Side-chain substitutions in a nanobody against an HPt domain protein

The target is an HPt domain-containing protein from Alphaproteobacteria: MAPSSMARVSGRASPEAPIDLVQLATNTLGNRDLEVQVLHLFKSQSRMTLERLENETDPSVRADLVHTLKGSARAIGAARVATACECLEGDLKAAHNAPTTGLVAAVTEANGYICDLLEG

The starting binder is a nanobody: QVQLVESGGGVVQPGRSLRLSCAASGFTFSDYAMGWYRQAPGKQRELVASILAWSSLANYADSVKGRFTISRDNSKNTMYLQMNSLKPEDTAVYYCATALRRGGTAEMYWGQGTQVTVSS

This is the structural model for those sequences.
């Protein structure tokens, strides 16, 4: 049976983790205080963006919101959030509405992982 | 190979200005955060300013806020530090730095340093 340490190794270097910790460290110059600040910022801004998306009907404004979140997600290594943003942005730019459920799920997963990192 | 080359250091009187440059090569400059660090005699190296790749957001040490401005020109692969209102306590070797992903870790790369001396 795999010991619990293998799950921890998976979380450190795994591309399947909600946050790519190496990418985060790269983008913050390995500065722990900057990492914490950027993770807190992402949590608050991603939640605000999802709320705005639920209340916004203009595809152009929705595309801008999604584009901004995509950049923030890439900066912290939240690849599944970035991918969900890219897909939704493509639909919005083609004047096709698409559900936000995939993006909401990805953001929820990323923010849960961030909470674990910041508390643990 | 990654190269960071600082220039623009010198000896100046208090209250004067200097502009440091860091020419970068060997990596995709626009994809990575850049930073200026300094080390005064007998002190630990400290982060002075950083500029993130994914936004125009810059961060500064409290001791230099309002006096120093970091910037980057991605078309020239060059980062700058405009240092205004220089004080004797700014005397240090200034290093430019970046972090790149190497396998499962973020590795810091440093320039050779440029001396800044602020004295009467």
């Amino acid at each position: 049976m795999a010991p619990s340490s293998m799950a921890r190794v998976s979380g450190r270097a795994s591309p399947e983790a909600p946050i790519d910790l190496v990418q985060l460290a790269t983008n913050t110059l390995g500065n722990r205080d900057l990492e914490v600040q950027v993770l807190h910022l992402f949590k608050s801004q991603s939640r605000m963006t999802l709320e705005r998306l639920e209340n916004e009907t203009d595809p152009s404004v929705r595309a801008d919101l999604v584009h901004t979140l995509k950049g923030s997600a890439r900066a912290i290594g939240a690849a599944r959030v970035a991918t969900a943003c890219e897909c939704l942005e493509g639909d919005l730019k083609a004047a096709h509405n698409a559900p936000t459920t995939g993006l909401v799920a990805a953001v929820t997963e990323a923010n849960g992982y961030i909470c674990d990192l910041l508390e643990g | 190979q990654v190269q960071l080359v600082e220039s623009g250091g010198g000896v100046v009187q208090p209250g004067r200005s200097l502009r440091l440059s860091c020419a970068a090569s060997g990596f995709t400059f626009s994809d990575y955060a850049m930073g200026w660090y300094r080390q005064a005699p007998g002190k630990q190296r400290e982060l002075v300013a950083s500029i993130l790749a994914w936004s125009s957001l810059a961060n500064y040490a409290d001791s230099v806020k309002g006096r120093f401005t970091i910037s980057r020109d991605n078309s020239k692969n060059t980062m700058y530090l405009q240092m205004n209102s220089l004080k004797p306590e700014d005397t240090a070797v200034y290093y430019c730095a970046t972090a790149l992903r190497r396998g499962g870790t973020a590795e810091m790369y440093w320039g050779q340093g440029t001396q800044v001396t602020v004295s009467s």

The site is mostly helical, with a loop that includes the target's L29. Binder residues A33 in CDR1 and A99 and M108 in CDR3 gather around this leucine, while Y32, A99 and A106 lie against target T26. Binder R101 forms a salt bridge with target D20, and in CDR2, W54 and N59 meet target A75 and L34, respectively.

Residues are numbered sequentially along each chain, not by an antibody scheme. All structures and binding outcomes here are computed predictions, and none comes from an assay. Each trial is compared with the parent, the best design up to that point.

Trial 1 makes the CDR1 substitution A33W and gives a much poorer predicted binder. The alanine's methyl group rests on target L29, whereas the tryptophan variant cannot be placed reliably on the target. The indole is probably too large for that space.

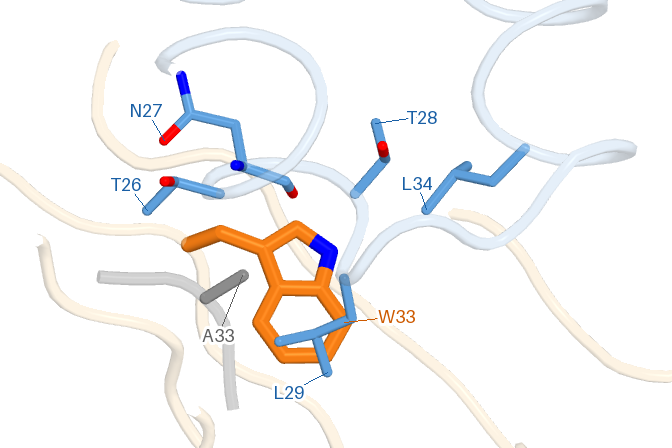
A33W near target T26, N27 and L29, with the old side chain gray, the new one orange and target residues blue. Here and below, any dashes link polar atoms that lie close in one sampled model; a bond that most other predictions lack is treated as absent in the text.

Trial 2 combines A33Y, L52T, W54H and A99H across all three CDRs and is expected to reduce affinity sharply. Rings replace both alanines beside target L29, and a smaller, more polar ring replaces the tryptophan on target A75. No dependable binding mode emerges. Crowding is plausible, but no single substitution can be blamed.

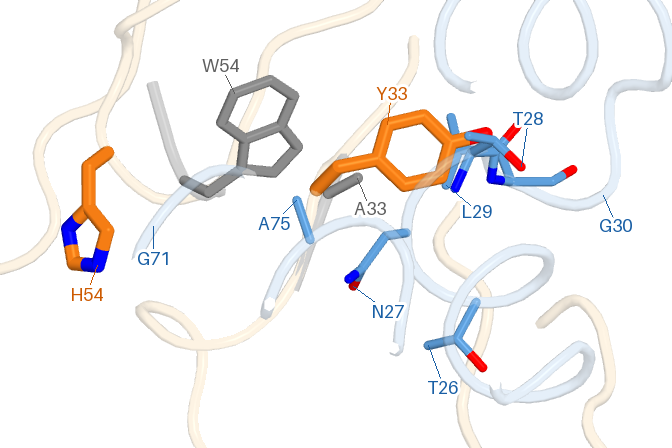
A33Y and W54H overlaid on the parent's pose, with target L29 and A75.

In trial 3, S50F, G103L, T105Y and M108W together underperform in silico. All four add bulk, in CDR2 or CDR3. Of the original residues, only M108 has a firm contact, with target L29, which S50 merely grazes. The variant's position is uncertain, though two new aromatic side chains may overfill the leucine's surroundings.

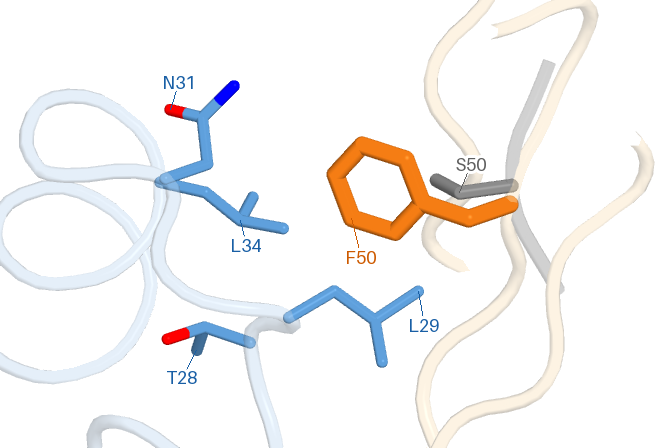
S50F beside target L29 and L34.

Trial 4, G35P in CDR1, is predicted to be severely damaging. The glycine lies just within reach of target L29, and the variant has no well-defined complex. Proline restricts the backbone and removes an amide hydrogen, so it may distort the strand beneath the contact.

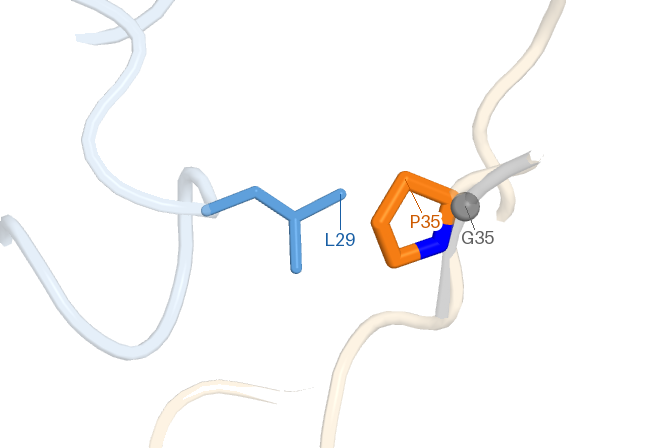
G35P overlaid on the parent's pose, with target L29.

Trial 5 introduces A33L, A99M, L100H and A106H, producing a far poorer predicted binder. Three alanines that fit against the target's A25, T26 and L29 patch all grow at once. The new contacts cannot be trusted, but longer side chains would plausibly hold CDR1 and CDR3 off this surface.

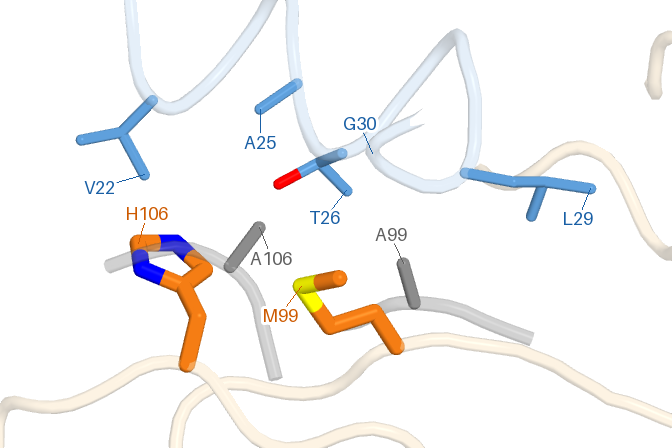
A106H and A99M overlaid on the parent's pose, with target A25, T26 and L29.

With W54I, T98I, R101L and T105M, trial 6 underperforms heavily in silico. Leucine cannot reproduce the salt bridge from CDR3 to target D20, and isoleucine offers target A75 less surface than tryptophan does. Either loss could matter, but the variant docks too uncertainly to tell.

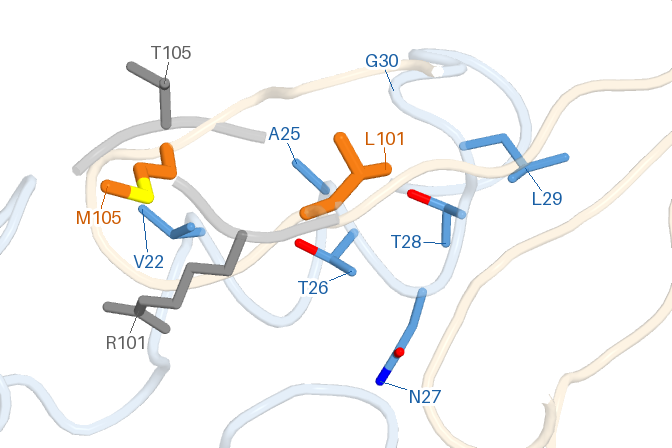
R101L and T105M overlaid on the parent's pose, with target V22 and T26.

Trial 7, N59Q in CDR2, is predicted to be tolerated, with no clear gain. The longer amide keeps the contact with target L34 and also reaches Q37, while binder L52 settles against L34. Extra contacts do not necessarily make a better design, and the parent keeps N59.

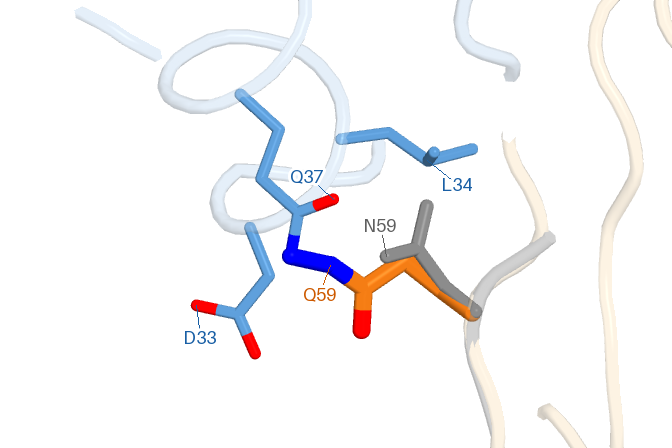
N59Q with target L34 and Q37, the parent overlaid on the new pose.

Trial 8 tests G35I, which is expected to reduce affinity greatly. A branched side chain now occupies a position that only brushed target L29, and no convincing complex results. Since proline also fares badly here, the simplest inference is that glycine leaves room for the leucine.

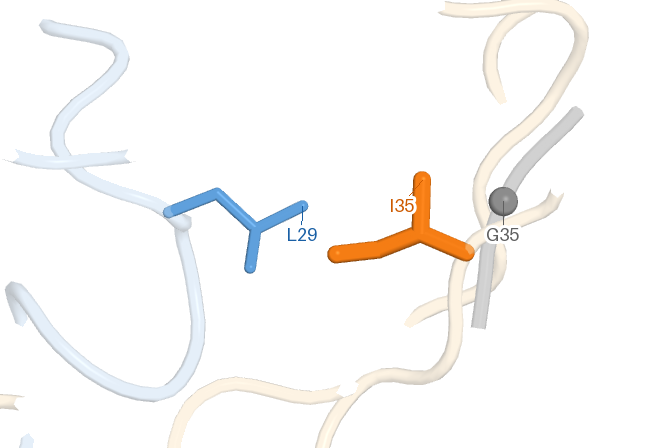
G35I beside target L29.

A33K, in trial 9, is predicted to be highly damaging. A long, charged side chain replaces the methyl group against the target's nonpolar L29, leaving the binding mode unresolved. Lysine and tryptophan differ chemically but are both large, which points to size as the shared problem.

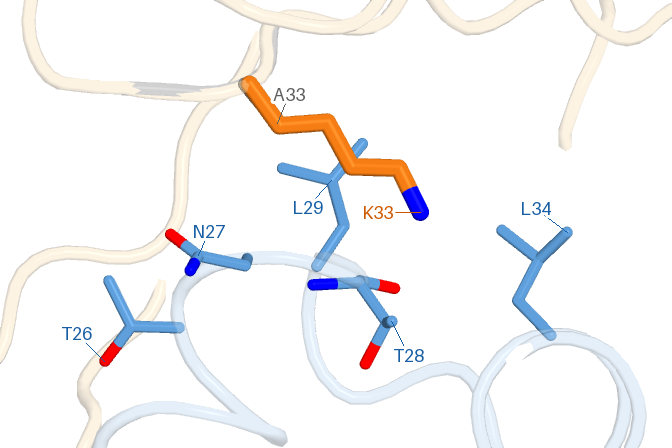
A33K overlaid on the parent's pose, with target N27 and L29.

Trial 10 makes M108E in CDR3 and yields a poorer predicted binder. Methionine gives target L29 a flexible, hydrophobic partner. The glutamate variant has no reliable placement, but a carboxylate would probably be costly to strip of water beside a leucine.

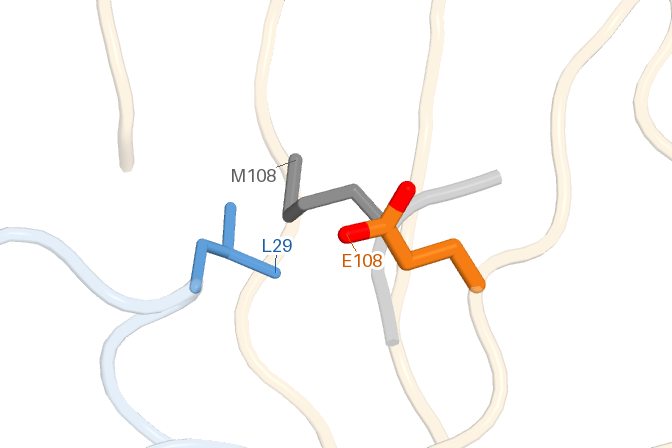
M108E beside target L29.

Trial 11 alters CDR3 with T98I, L100Q, R101Q and T105F, and underperforms in silico. Three of these positions only skim the target, while R101 pairs with target D20 and leans on V22. Losing its charge is a reasonable suspect, although the substitutions are not separated and the new geometry is unclear.

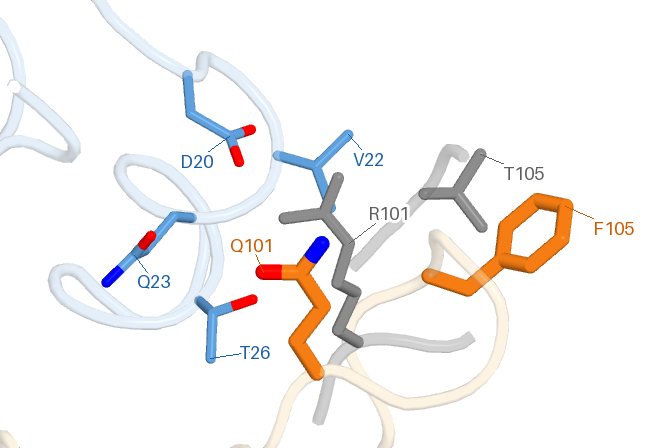
R101Q and T105F with target D20, V22 and T26.

Trial 12, L52N in CDR2, is expected to enhance affinity. Leucine and asparagine alike make only glancing contact with target N27, so the local contacts do not explain the gain. Elsewhere, binder Y37 gains a hydrogen bond to the backbone of target L29, and binder W54 leaves target A75. The L52N design becomes the parent.

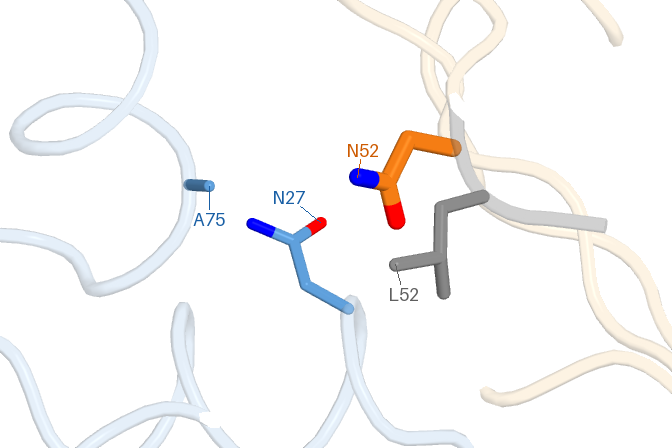
L52N with target N27 and A75.

In trial 13, A99Q in CDR3 gives a much poorer predicted binder. The alanine fits against both T26 and L29 of the target, and with glutamine the nanobody finds no clear orientation. As at position 33, there seems to be little room beyond a methyl group.

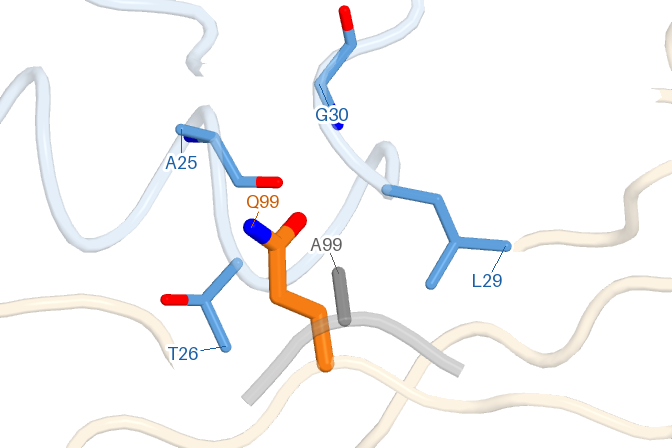
A99Q with target T26 and L29.

Trial 14 places G104Y in CDR3 and performs about as well as the parent in silico. Glycine grazes target V22, and tyrosine adds only light touches on target G11 and A13. This peripheral position apparently has space for a ring, but the substitution is not kept.

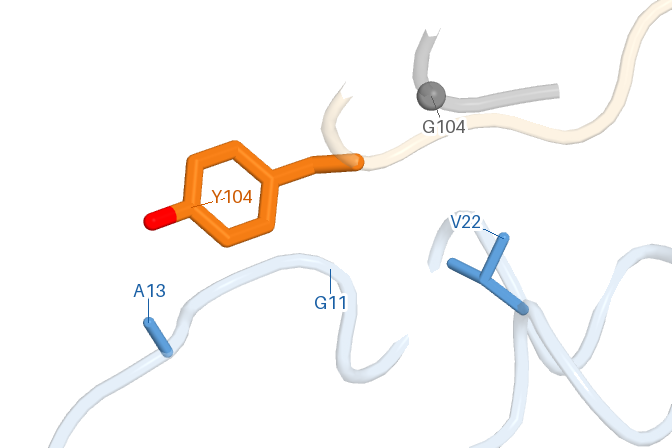
G104Y with target G11, A13 and V22.

Trial 15 combines the reversion N52L with S55P, G104Y and T105V, and is predicted to be advantageous. The nanobody shifts on the target. In CDR2, L52 now meets target T28, and P55 lies against target V38 and L41, where serine had no lasting contact. Binder W54 gains target V38, S72 and A75. In CDR3, V105 reaches target R8, while Y104 remains marginal.

In exchange, the hydrogen bond from binder Y37 disappears, as do the contacts of binder A33 with target N27 and binder L47 with target N31. Better hydrophobic packing by CDR2 may outweigh these losses, although the credit belongs to the set. All four substitutions pass into the new parent.

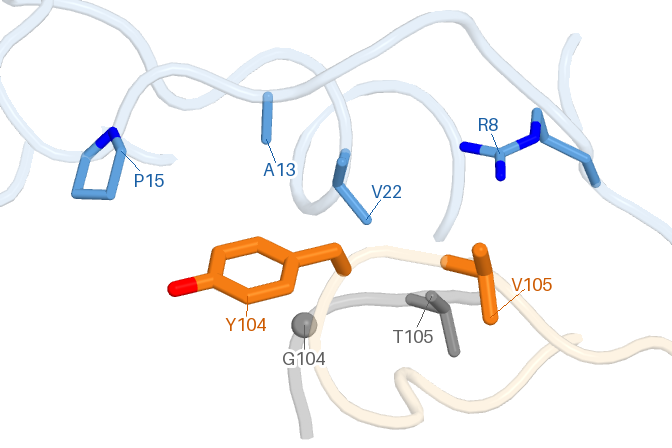
G104Y and T105V with target R8, A13, P15 and V22, the parent overlaid on the new pose.

Trial 16 brings A33G, L100F, R101Y and Y104W, and is expected to reduce affinity substantially. The binder moves again, and G33, D31 and A53 use their backbones to form hydrogen bonds along the target's Q23 to N27 stretch. Y101 contacts target A25 and G30, but the salt bridge to D20 is gone. Binder N59 also loses target L34, and A106 loses target T26. The new hydrogen bonds apparently cannot replace the lost charge pairing and packing.

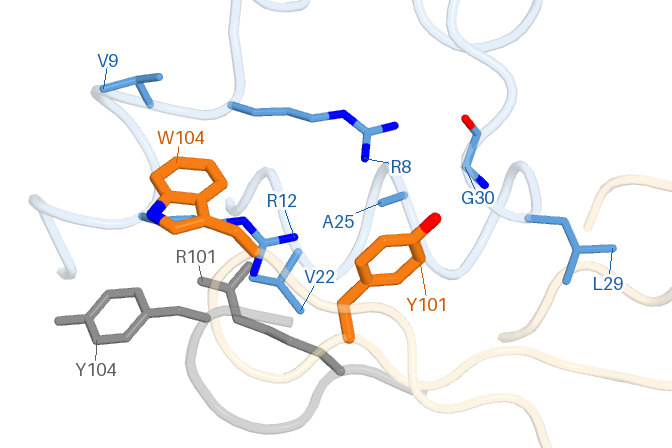
R101Y and Y104W with target R8, A25 and G30, the parent overlaid on the new pose.

Y32N in CDR1, trial 17, is predicted to be neutral. Although the tyrosine touches target T26 in the starting design, it has no stable contact in the current parent, and neither does asparagine. There is probably little to lose or gain, and the parent stands.

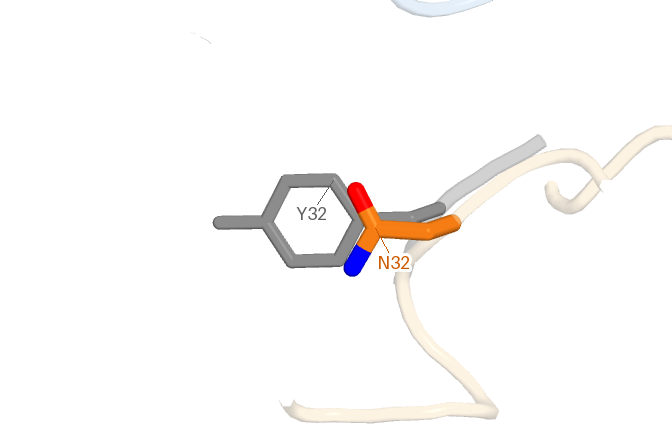
Y32N, with no target residue near enough to be drawn.

Trial 18, L57Q in CDR2, produces a better predicted binder. Leucine rests on target Q37, whereas glutamine makes no persistent contact. Binder P55 loses target V38, but A33 regains target N27 and the backbone of binder A53 forms a hydrogen bond to it. The benefit may be indirect, with a water-friendly side chain freeing the loop to settle against N27. This design becomes the parent.

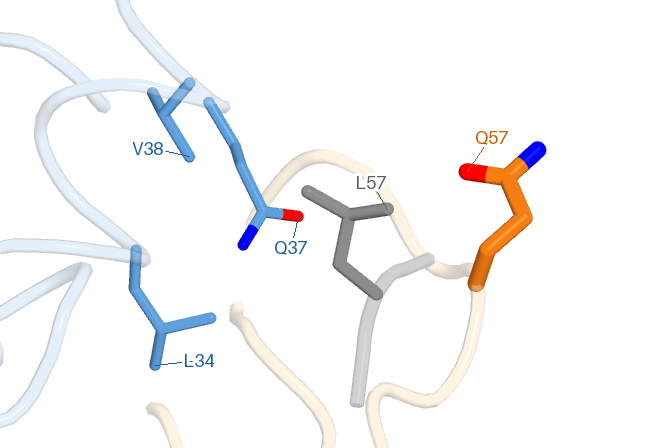
L57Q with target L34, Q37 and V38.

Trial 19, P55G in CDR2, is predicted to be strongly damaging. Glycine gives up the proline's contact with target L41. Neighboring W54 loses L41 too, and the backbones of A53 and W54 no longer bond to target N27, although the bond from binder Y37 to target L29 returns. Proline probably supplies both a nonpolar surface and the stiffness that positions its neighbors.

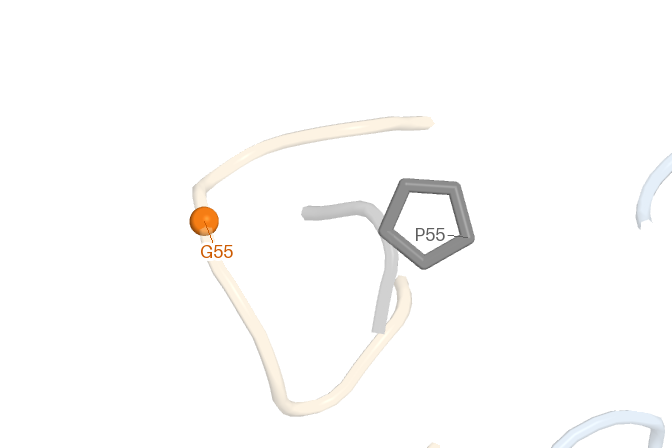
P55G with the parent overlaid on the new pose and no target residue near enough to be drawn.

The best design is that of trial 18, carrying S55P, L57Q, G104Y and T105V. It is a far better predicted binder than the starting nanobody, with moderate confidence in its modelled interface.

Its sequence is: QVQLVESGGGVVQPGRSLRLSCAASGFTFSDYAMGWYRQAPGKQRELVASILAWPSQANYADSVKGRFTISRDNSKNTMYLQMNSLKPEDTAVYYCATALRRGYVAEMYWGQGTQVTVSS

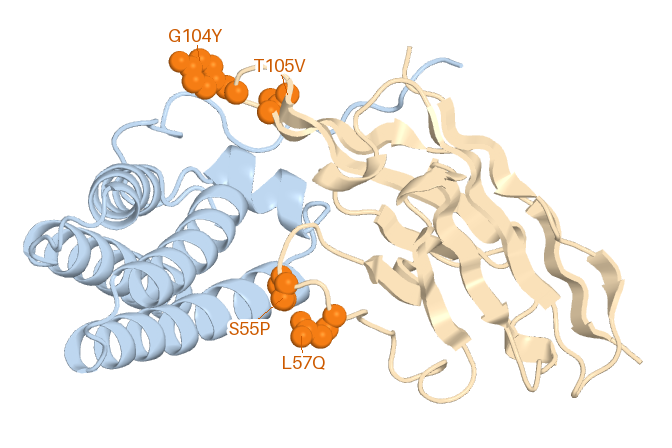
The final complex, with the target pale blue, the binder pale orange and side chains that differ from the start as orange spheres.

For this target, the predictions favor a close, nonpolar fit around its T26 and L29: alanine at binder positions 33 and 99, glycine at 35 and methionine at 108. They also appear to favor alanine at 106 and arginine at 101, opposite target D20, though these are only changed in groups.

In CDR2, the preferred arrangement is a broad aromatic W54 covering target V38, L41, F42, S72, A75 and I76, with a rigid P55 beside it and backbone hydrogen bonds to target N27. Polar glutamine suits position 57 better than leucine, while 32, 59 and 104 each tolerate a change. The predictions argue against adding bulk or charge around target L29, removing the positive charge facing D20, and loosening CDR2 with glycine at 55.